# Editing a nanobody against an Arcanobacterium S4 domain protein

The target is an RNA-binding S4 domain-containing protein from Arcanobacterium, possibly a single domain of it, and the binder is a 116-residue nanobody. All structures and binding effects described here are computed predictions, not measurements.

Target sequence: MEECALRLPVKLGQFLKIVNWAESGGEARALIQSGAVEVNGAPEIRHSHQLQEGDVVALKAENGMPAAAIDTYRLVAQ

Starting nanobody: EVQLVESGGGLVQAGGSLRLSCAASGSISSIDVMGWYRQAPGKQRVVVASITDDGNTNYSNSVKGRFTISRDNAKNTVYLQMNSLKPEDTAVYYCWLTDDRGNDYWGQGTQVTVSS

The two are predicted to dock like this:
């Protein structure tokens, strides 16, 4: 599992931009609200959800496309 | 209403440097992310760099090691120090922010032109 070292806590919406899963706040919010993002194995729909050290964040397949490789990070404190 | 005012663009020779600044003003809720996009002629606008309120940064691979983003939270201002500029960096650079509700705001852009 790939690790992501960053200053913690961070909001889920901020995290998506830090790791280039989204390029804007609107894109991040749309991905999160659609259930495409899981935190510790469960969908998280709140873009303001705060992530802590040890959290596992996964991106699921994109809407309207065949299933794509899932990307996953475990958060570690810098 | 949030307003973003960019400055610092211009013409520079390859290998040179520029520093962009962008001040956010108006009815500002908490700012989660500030950063810079750029759009080269005939291309889509792409992210260059971003910084969170706590100092987490992200850079596109094309600018890593050459550009440095920073912010002054007291002034709601973001900076982009651009070193070792290449002709490929020629673009309109847009200041951008996302507030704590996920709303995005863009500035009007500043032209950066890098001559060979």
């Amino acid at each position: 599992m790939e690790e992501c070292a960053l200053r913690l806590p961070v909001k889920l919406g901020q995290f998506l931009k830090i790791v280039n899963w989204a390029e804007s706040g609107g894109e991040a919010r749309a991905l999160i609200q659609s259930g495409a993002v899981e935190v510790n194995g469960a969908p998280e729909i709140r873009h303001s959800h705060q992530l802590q050290e040890g959290d596992v964040v996964a991106l699921k397949a994109e809407n309207g496309m065949p299933a794509a490789a899932i990307d996953t990070y475990r958060l570690v404190a810098q | 209403e949030v307003q973003l005012v960019e400055s610092g663009g211009g013409l520079v020779q390859a290998g040179g440097s520029l520093r962009l600044s962008c001040a956010a003003s108006g009815s500002i809720s908490s700012i989660d992310v500030m950063g810079w996009y750029r759009q080269a002629p005939g291309k889509q606008r792409v992210v260059v760099a971003s910084i969170t309120d706590d100092g987490n940064t992200n850079y596109s691979n094309s600018v890593k090691g050459r550009f440095t983003i920073s912010r002054d939270n007291a002034k709601n201002t973001v900076y982009l120090q651009m070193n070792s500029l290449k002709p490929e960096d020629t673009a309109v650079y847009y200041c951008w922010l996302t507030d704590d509700r996920g709303n995005d705001y863009w500035g009007q852009g500043t032209q950066v032109t890098v001559s060979s």

Numbering is sequential along each chain and follows no antibody scheme.

The starting design uses all three CDRs. In CDR1, Asp32 forms a salt bridge with target Lys11. CDR2 lies across target Arg7 and the helical residues Gln14 and Ile18. CDR3 sets Trp96 against target Lys17 and hydrogen-bonds to the target's Gly25, Gly26 and Arg29, while framework residues Tyr37 and Val47 meet target Glu23.

Each candidate is built on the incumbent, the best design so far, and compared with it. Edits carry forward only when a candidate replaces the incumbent.

## 1. V33Q

V33Q, in CDR1, is predicted to destabilize the complex. Valine rests against target Lys17, and glutamine keeps that contact and adds a hydrogen bond. Other contacts rearrange, however: binder Asn56 leaves target Ile18, and binder Asn58 trades its bond to target Asn20 for one to the Ile18 backbone. The new bond may not repay that disturbance. Val33 stays.

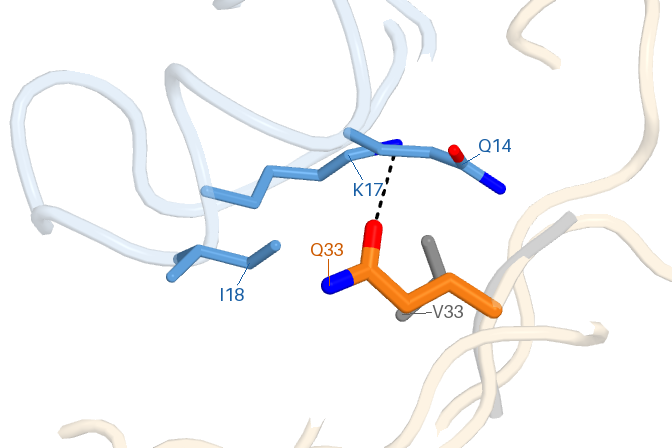
V33Q beside target Gln14, Lys17 and Ile18, with the old side chain gray, the new one orange and target residues blue. In every panel, a dashed line is a polar contact in that particular model; the text counts only contacts that most of the models share.

## 2. T52R and N58Q

For the CDR2 edits T52R and N58Q, the predicted effect is strongly negative, and the candidate cannot be placed reliably. In the incumbent, both positions touch target Ile18, with Thr52 also against target Gln14 and Asn58 bonded to target Asn20. Arginine may be too long, or unwelcome near the target's lysines, but the edits cannot be separated.

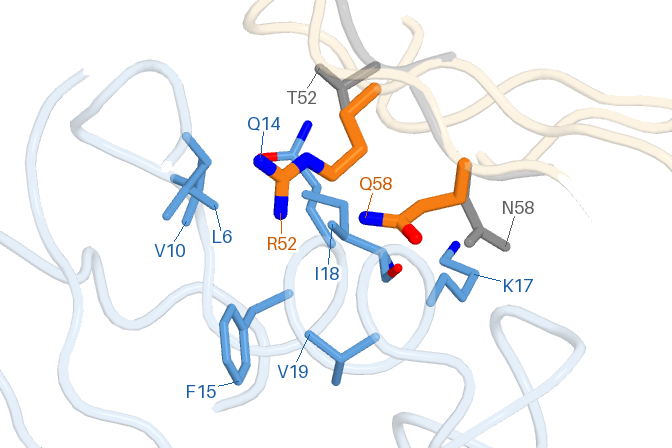
T52R and N58Q laid onto the earlier pose, near target Gln14, Lys17 and Ile18.

## 3. D100S and D104Y

Together, D100S and D104Y in CDR3 are predicted to destabilize the complex severely, leaving no dependable binding mode. Asp100 only grazes target Lys11 and His47, whereas Asp104 hydrogen-bonds to the backbone of target Gly25 and Gly26. A carboxylate suits the exposed amides at the start of a helix, so its loss is the likelier culprit.

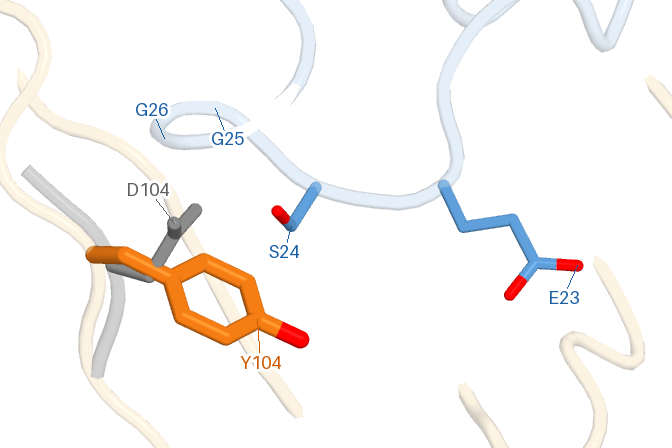
D104Y laid onto the earlier pose, beside target Ser24, Gly25 and Gly26.

## 4. D32E and N58Q

D32E in CDR1, combined with N58Q in CDR2, has a strongly negative predicted effect, and the placement becomes uncertain. Each edit preserves the functional group and adds a methylene. That extra length could misalign Asp32's salt bridge to target Lys11, Asn58's bond to target Asn20, or both. The starting design remains the incumbent.

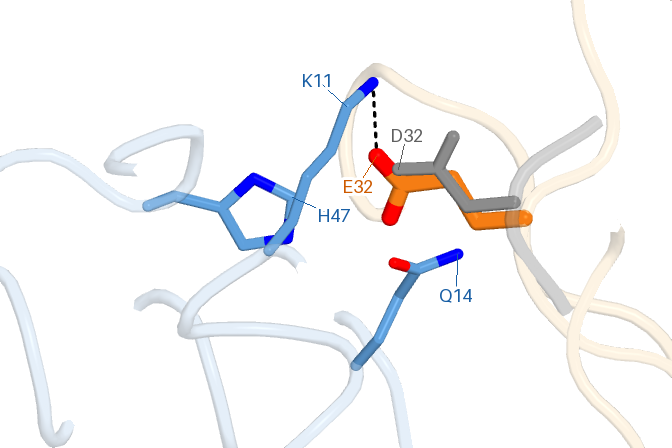
D32E with target Lys11, Gln14 and His47.

## 5. D54Q

The CDR2 edit D54Q is predicted to stabilize the complex substantially. Aspartate contributes through its backbone, with a hydrogen bond to target Arg7; glutamine instead lies against target Leu8 and Pro9. A longer, uncharged side chain plausibly suits this nonpolar stretch of loop better than a carboxylate does. This candidate becomes the incumbent.

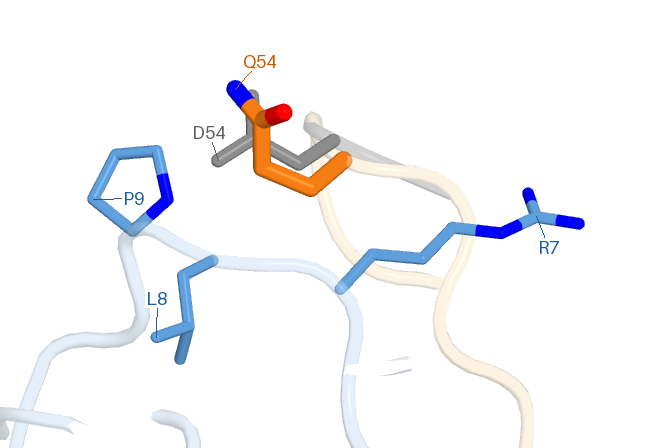
D54Q beside target Arg7, Leu8 and Pro9.

## 6. Q54V and N56D

With Q54V and N56D in CDR2, the predicted effect is strongly negative, and no reliable pose emerges. Valine may be too short to reproduce Gln54's contact with target Leu8 and Pro9. Asn56 hydrogen-bonds to the backbone of target Arg7, and aspartate, though similar in shape, lacks its side-chain donor. Either edit could be responsible.

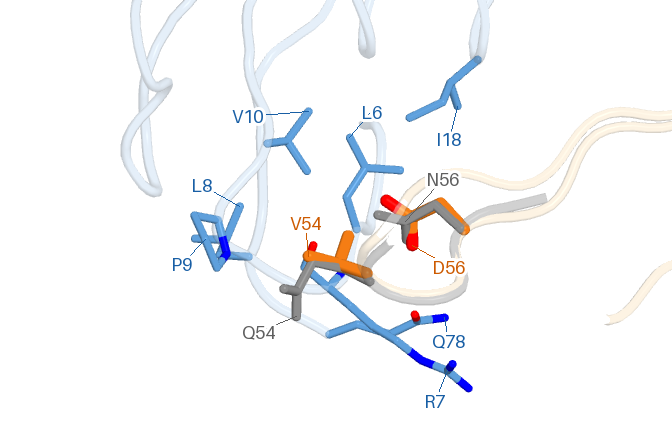
Q54V and N56D laid onto the earlier pose, near target Leu6, Arg7, Leu8, Pro9 and Ile18.

## 7. N56G

N56G alone is predicted to destabilize the complex greatly, and the nanobody's position is left unresolved. Asn56 fits against target Leu6, Arg7 and Ile18 while bonding to the Arg7 backbone. Glycine removes the side chain and makes CDR2 more flexible. The result suggests that this asparagine anchors the loop, and it is retained.

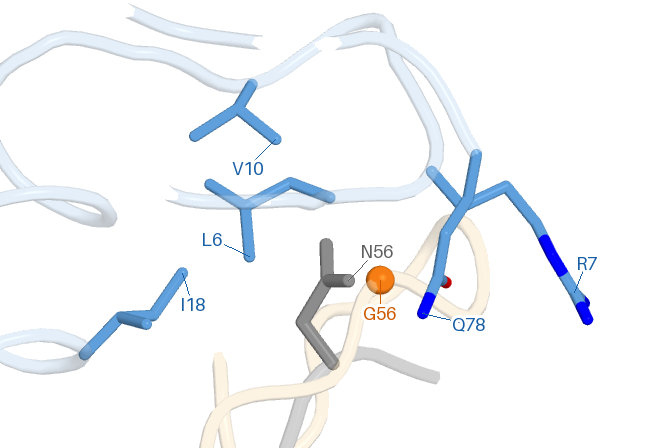
N56G with target Leu6, Arg7 and Ile18.

## 8. G102M and N103Y

The predicted effect of G102M with N103Y, both in CDR3, is positive. Gly102 makes backbone hydrogen bonds to target Gly26 and Arg29, whereas methionine reaches across the target's Gly13, Gly25, Arg29 and His47. Tyr103 leans on Arg29, to which Asn103 was hydrogen-bonded, and binder Tyr37 gains a bond to target Lys17. Burying more surface probably outweighs the lost bonds, though neither edit can be credited alone. Both join the incumbent.

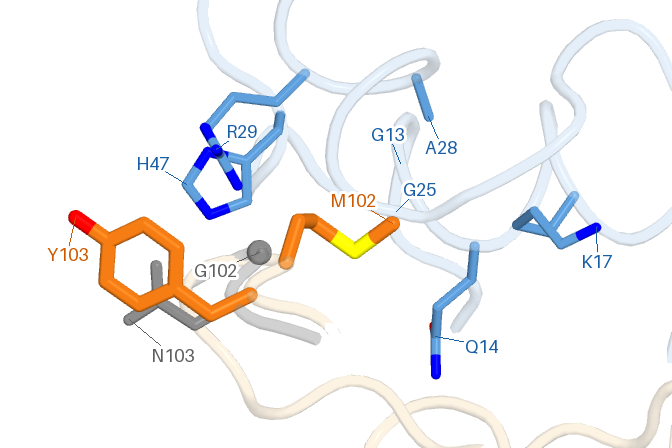
G102M and N103Y among target Gly13, Gly25, Arg29 and His47.

## 9. D53L

D53L, in CDR2, is predicted to destabilize the complex markedly. Asp53 hydrogen-bonds to target Gln14, which leucine scarcely reaches. Binder Gln54 picks up a bond to Gln14 but comes away from target Pro9. Leucine apparently gives up a polar partner without finding a nonpolar surface in return, so Asp53 stays.

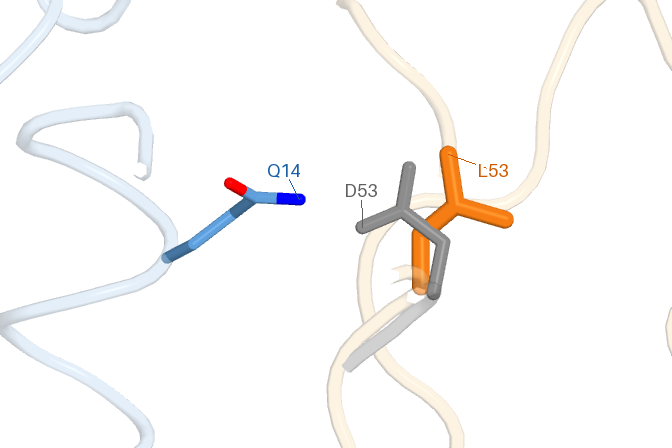
D53L beside target Gln14.

## 10. V33M and N56V

Pairing V33M in CDR1 with N56V in CDR2 gives a strongly negative predicted effect. The pose shifts, and methionine extends valine's contact with target Gln14 to Lys17 and Ile18. Val56 touches target Arg7 and Pro9 but loses asparagine's backbone bond and its contacts with target Leu6 and Ile18. The damage fits an anchoring role for Asn56, although Met33 may contribute.

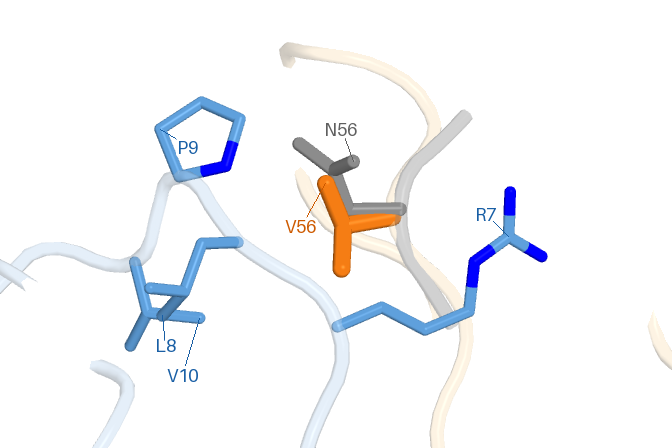
N56V near target Arg7, Leu8 and Pro9, with the old binder laid onto the new pose.

## 11. I51G and N58K

I51G and N58K, both in CDR2, are predicted to destabilize the complex. Position 51 hardly meets target Ile18 before or after, so any cost of glycine may lie in weaker support for the loop. Lys58 still touches Ile18 but loses the hydrogen bond that Asn58 makes to its backbone in the incumbent. Neither edit is kept.

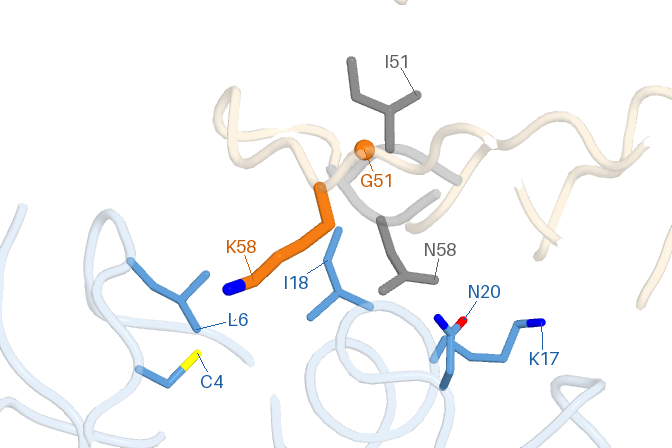
I51G and N58K near target Lys17, Ile18 and Asn20.

## 12. N56I and T57I

For N56I with T57I in CDR2, the predicted effect is strongly negative, with no trustworthy placement. Thr57 lies at the margin of the interface, near target Ile18. Isoleucine at 56 offers nonpolar bulk but cannot make asparagine's side-chain bond to the target Arg7 backbone. That is the more likely loss, though the pairing leaves it unproven.

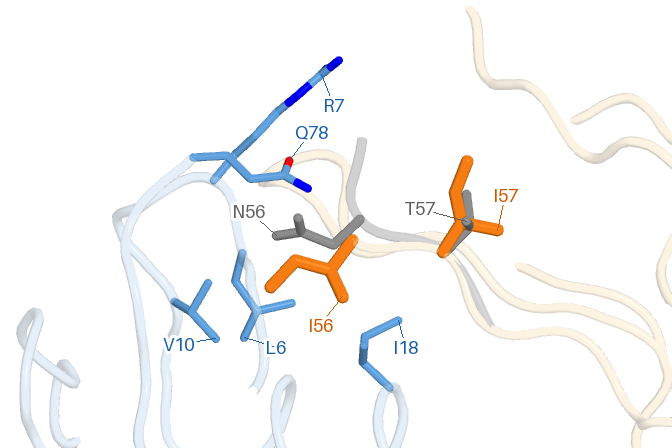
N56I and T57I laid onto the earlier pose, near target Leu6, Arg7 and Ile18.

## 13. S50R and D104Y

S50R in CDR2 and D104Y in CDR3 are together predicted to destabilize the complex heavily, and the pose is indeterminate. Ser50 just brushes target Lys17 and Ile18, so arginine could bring crowding and a like charge beside the lysine. Tyrosine again removes the carboxylate facing target Gly25 and Gly26. The contribution of each is unknown.

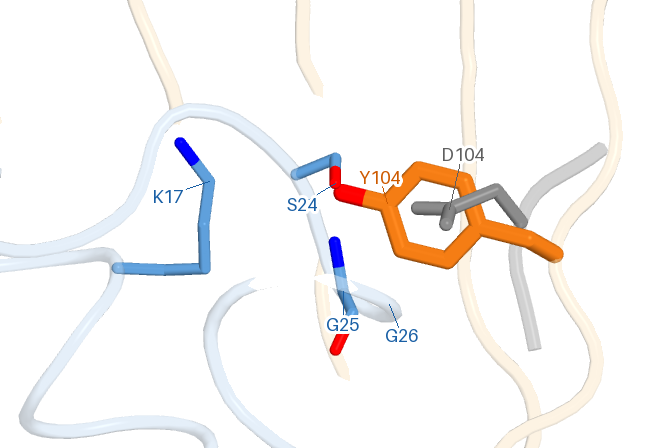
D104Y laid onto the earlier pose, with target Lys17, Ser24, Gly25 and Gly26.

## 14. I51P and T57H

The CDR2 pair I51P and T57H has a large negative predicted effect. Both original residues make only glancing contact with target Ile18, as does the proline. The nanobody shifts, however, bringing His57 against target Tyr73 and costing binder Asp32 its hold on target Lys11 and Gln14. Proline may distort the base of CDR2, or histidine may favor the displaced pose.

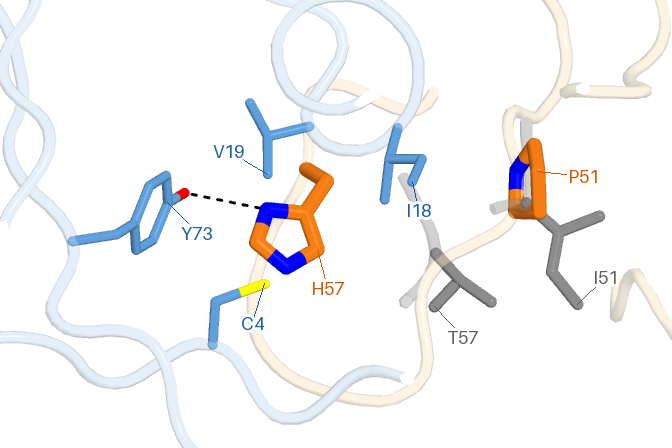
I51P and T57H near target Ile18 and Tyr73, with the old binder laid onto the new pose.

## 15. S50Q

The predicted effect of S50Q, in CDR2, is neutral. Serine barely reaches the target, while glutamine lies against target Lys17 and hydrogen-bonds to its side chain, its backbone and target Asn20. These contacts do not explain the lack of gain; perhaps they only repay the cost of stripping water from polar groups. The incumbent keeps Ser50.

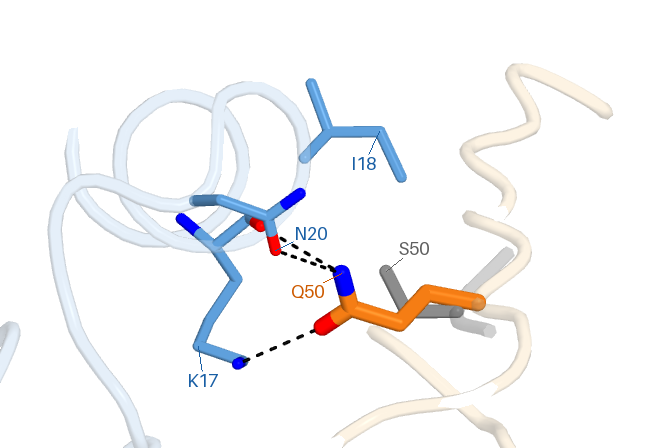
S50Q with target Lys17, Ile18 and Asn20.

## 16. T52L

T52L, in CDR2, is predicted to leave the stability of the complex about the same. Threonine touches target Ile18, and leucine adds target Val10 and Gln14. Meanwhile binder Gln54 gains contact with target Arg7 and loses Pro9. The site seems to accommodate a moderate nonpolar side chain without rewarding it, and the incumbent stands.

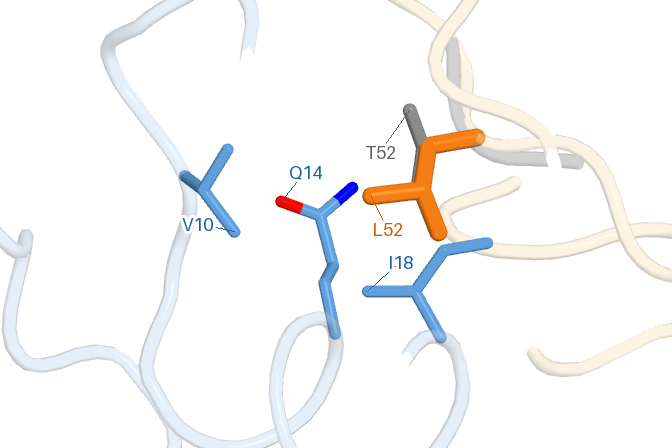
T52L among target Val10, Gln14 and Ile18.

## 17. T52N and N58F

Combined, T52N and N58F in CDR2 are predicted to stabilize the complex. Asn52 keeps threonine's contact with target Ile18 and adds a hydrogen bond to target Gln14. Phe58 gives up asparagine's bond to the Ile18 backbone and lies against Ile18 and target Asn20. Binder Gly55 also gains a backbone bond to target Arg7. An amide facing glutamine and a ring covering isoleucine are both plausible gains, but their shares are unknown. Both edits enter the incumbent.

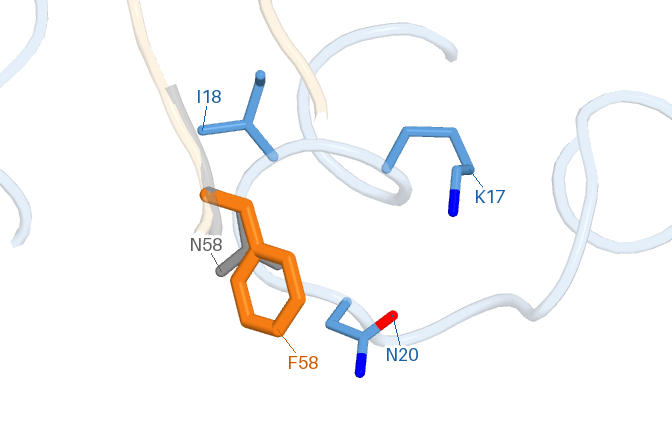
N58F beside target Lys17, Ile18 and Asn20.

## 18. Q54D and M102S

Q54D in CDR2 with M102S in CDR3 has a negative predicted effect. Restoring aspartate exchanges contact with target Arg7, Leu8 and Pro9 for a backbone bond to Arg7. Ser102 still touches target Gly25 and His47 and bonds to the Gly25 backbone, but loses methionine's contact with target Gly13 and its backbone bond to target Gly26. Shorter side chains probably cover too little surface, and both edits are dropped.

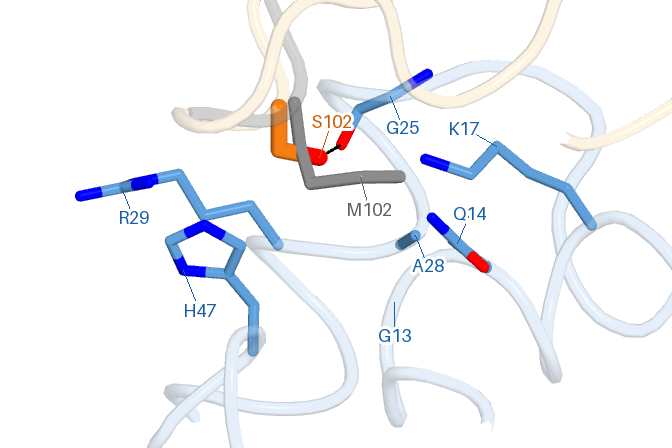
M102S with target Gly13, Gly25 and His47.

## 19. Q54V and D104Q

Q54V in CDR2 and D104Q in CDR3 are predicted to destabilize the complex sharply, leaving no convincing pose. Valine shortens the side chain that lies along target Arg7 to Pro9, while glutamine puts a longer, neutral group where Asp104 meets the backbone of target Gly25 and Gly26. Either could account for the result.

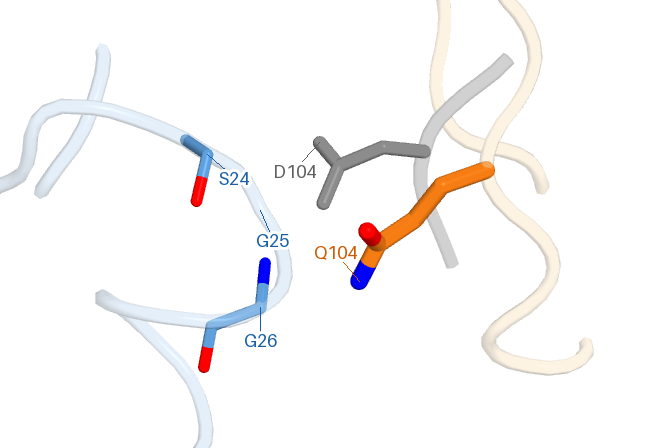
D104Q laid onto the earlier pose, beside target Ser24, Gly25 and Gly26.

## The resulting design

The best design is candidate 17, carrying T52N, D54Q, N58F, G102M and N103Y. Its complex is predicted to be far more stable than the starting one, and its interface is modelled with confidence.

Final nanobody: EVQLVESGGGLVQAGGSLRLSCAASGSISSIDVMGWYRQAPGKQRVVVASINDQGNTFYSNSVKGRFTISRDNAKNTVYLQMNSLKPEDTAVYYCWLTDDRMYDYWGQGTQVTVSS

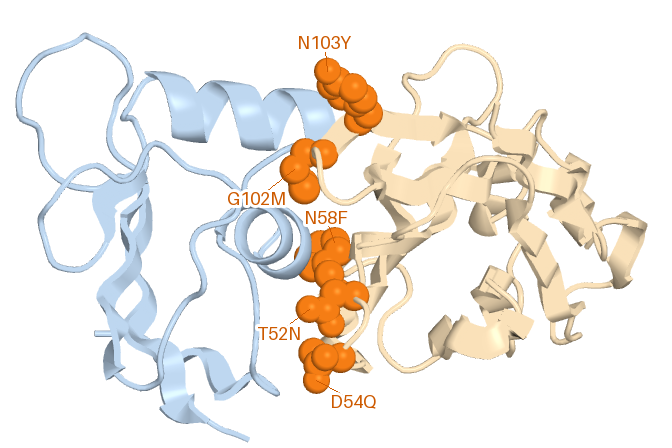
The whole final complex, with the target pale blue, the binder pale orange and side chains that differ from the start as orange spheres.

## What this target wants from a binder

The predictions favor short polar side chains at the anchor points. Single edits support keeping Asn56 against the target Arg7 backbone and Asp53 against target Gln14. Asp104, facing target Gly25 and Gly26, and Asp32, paired with target Lys11, also look worth preserving, though both are changed only alongside other edits.

Around these anchors, the predictions favor larger, uncharged side chains. Gln54 along target Arg7 to Pro9 is the clearest case. Met102 over target Gly13, Gly25 and His47 arrives with Tyr103, which has no clear contact in the final model. Phe58 over target Ile18 and Asn20 arrives with Asn52, which bonds to target Gln14. Each is supported as part of its pair.

The predictions argue against replacing the anchors, even with similar residues, and against glutamine at 33. More tentatively, they disfavor valine at 54, glycine or proline at 51, and positive charge at 50, 52 or 58. Extra contacts alone are a poor guide, since Gln50 and Leu52 both add them without a predicted gain in binding.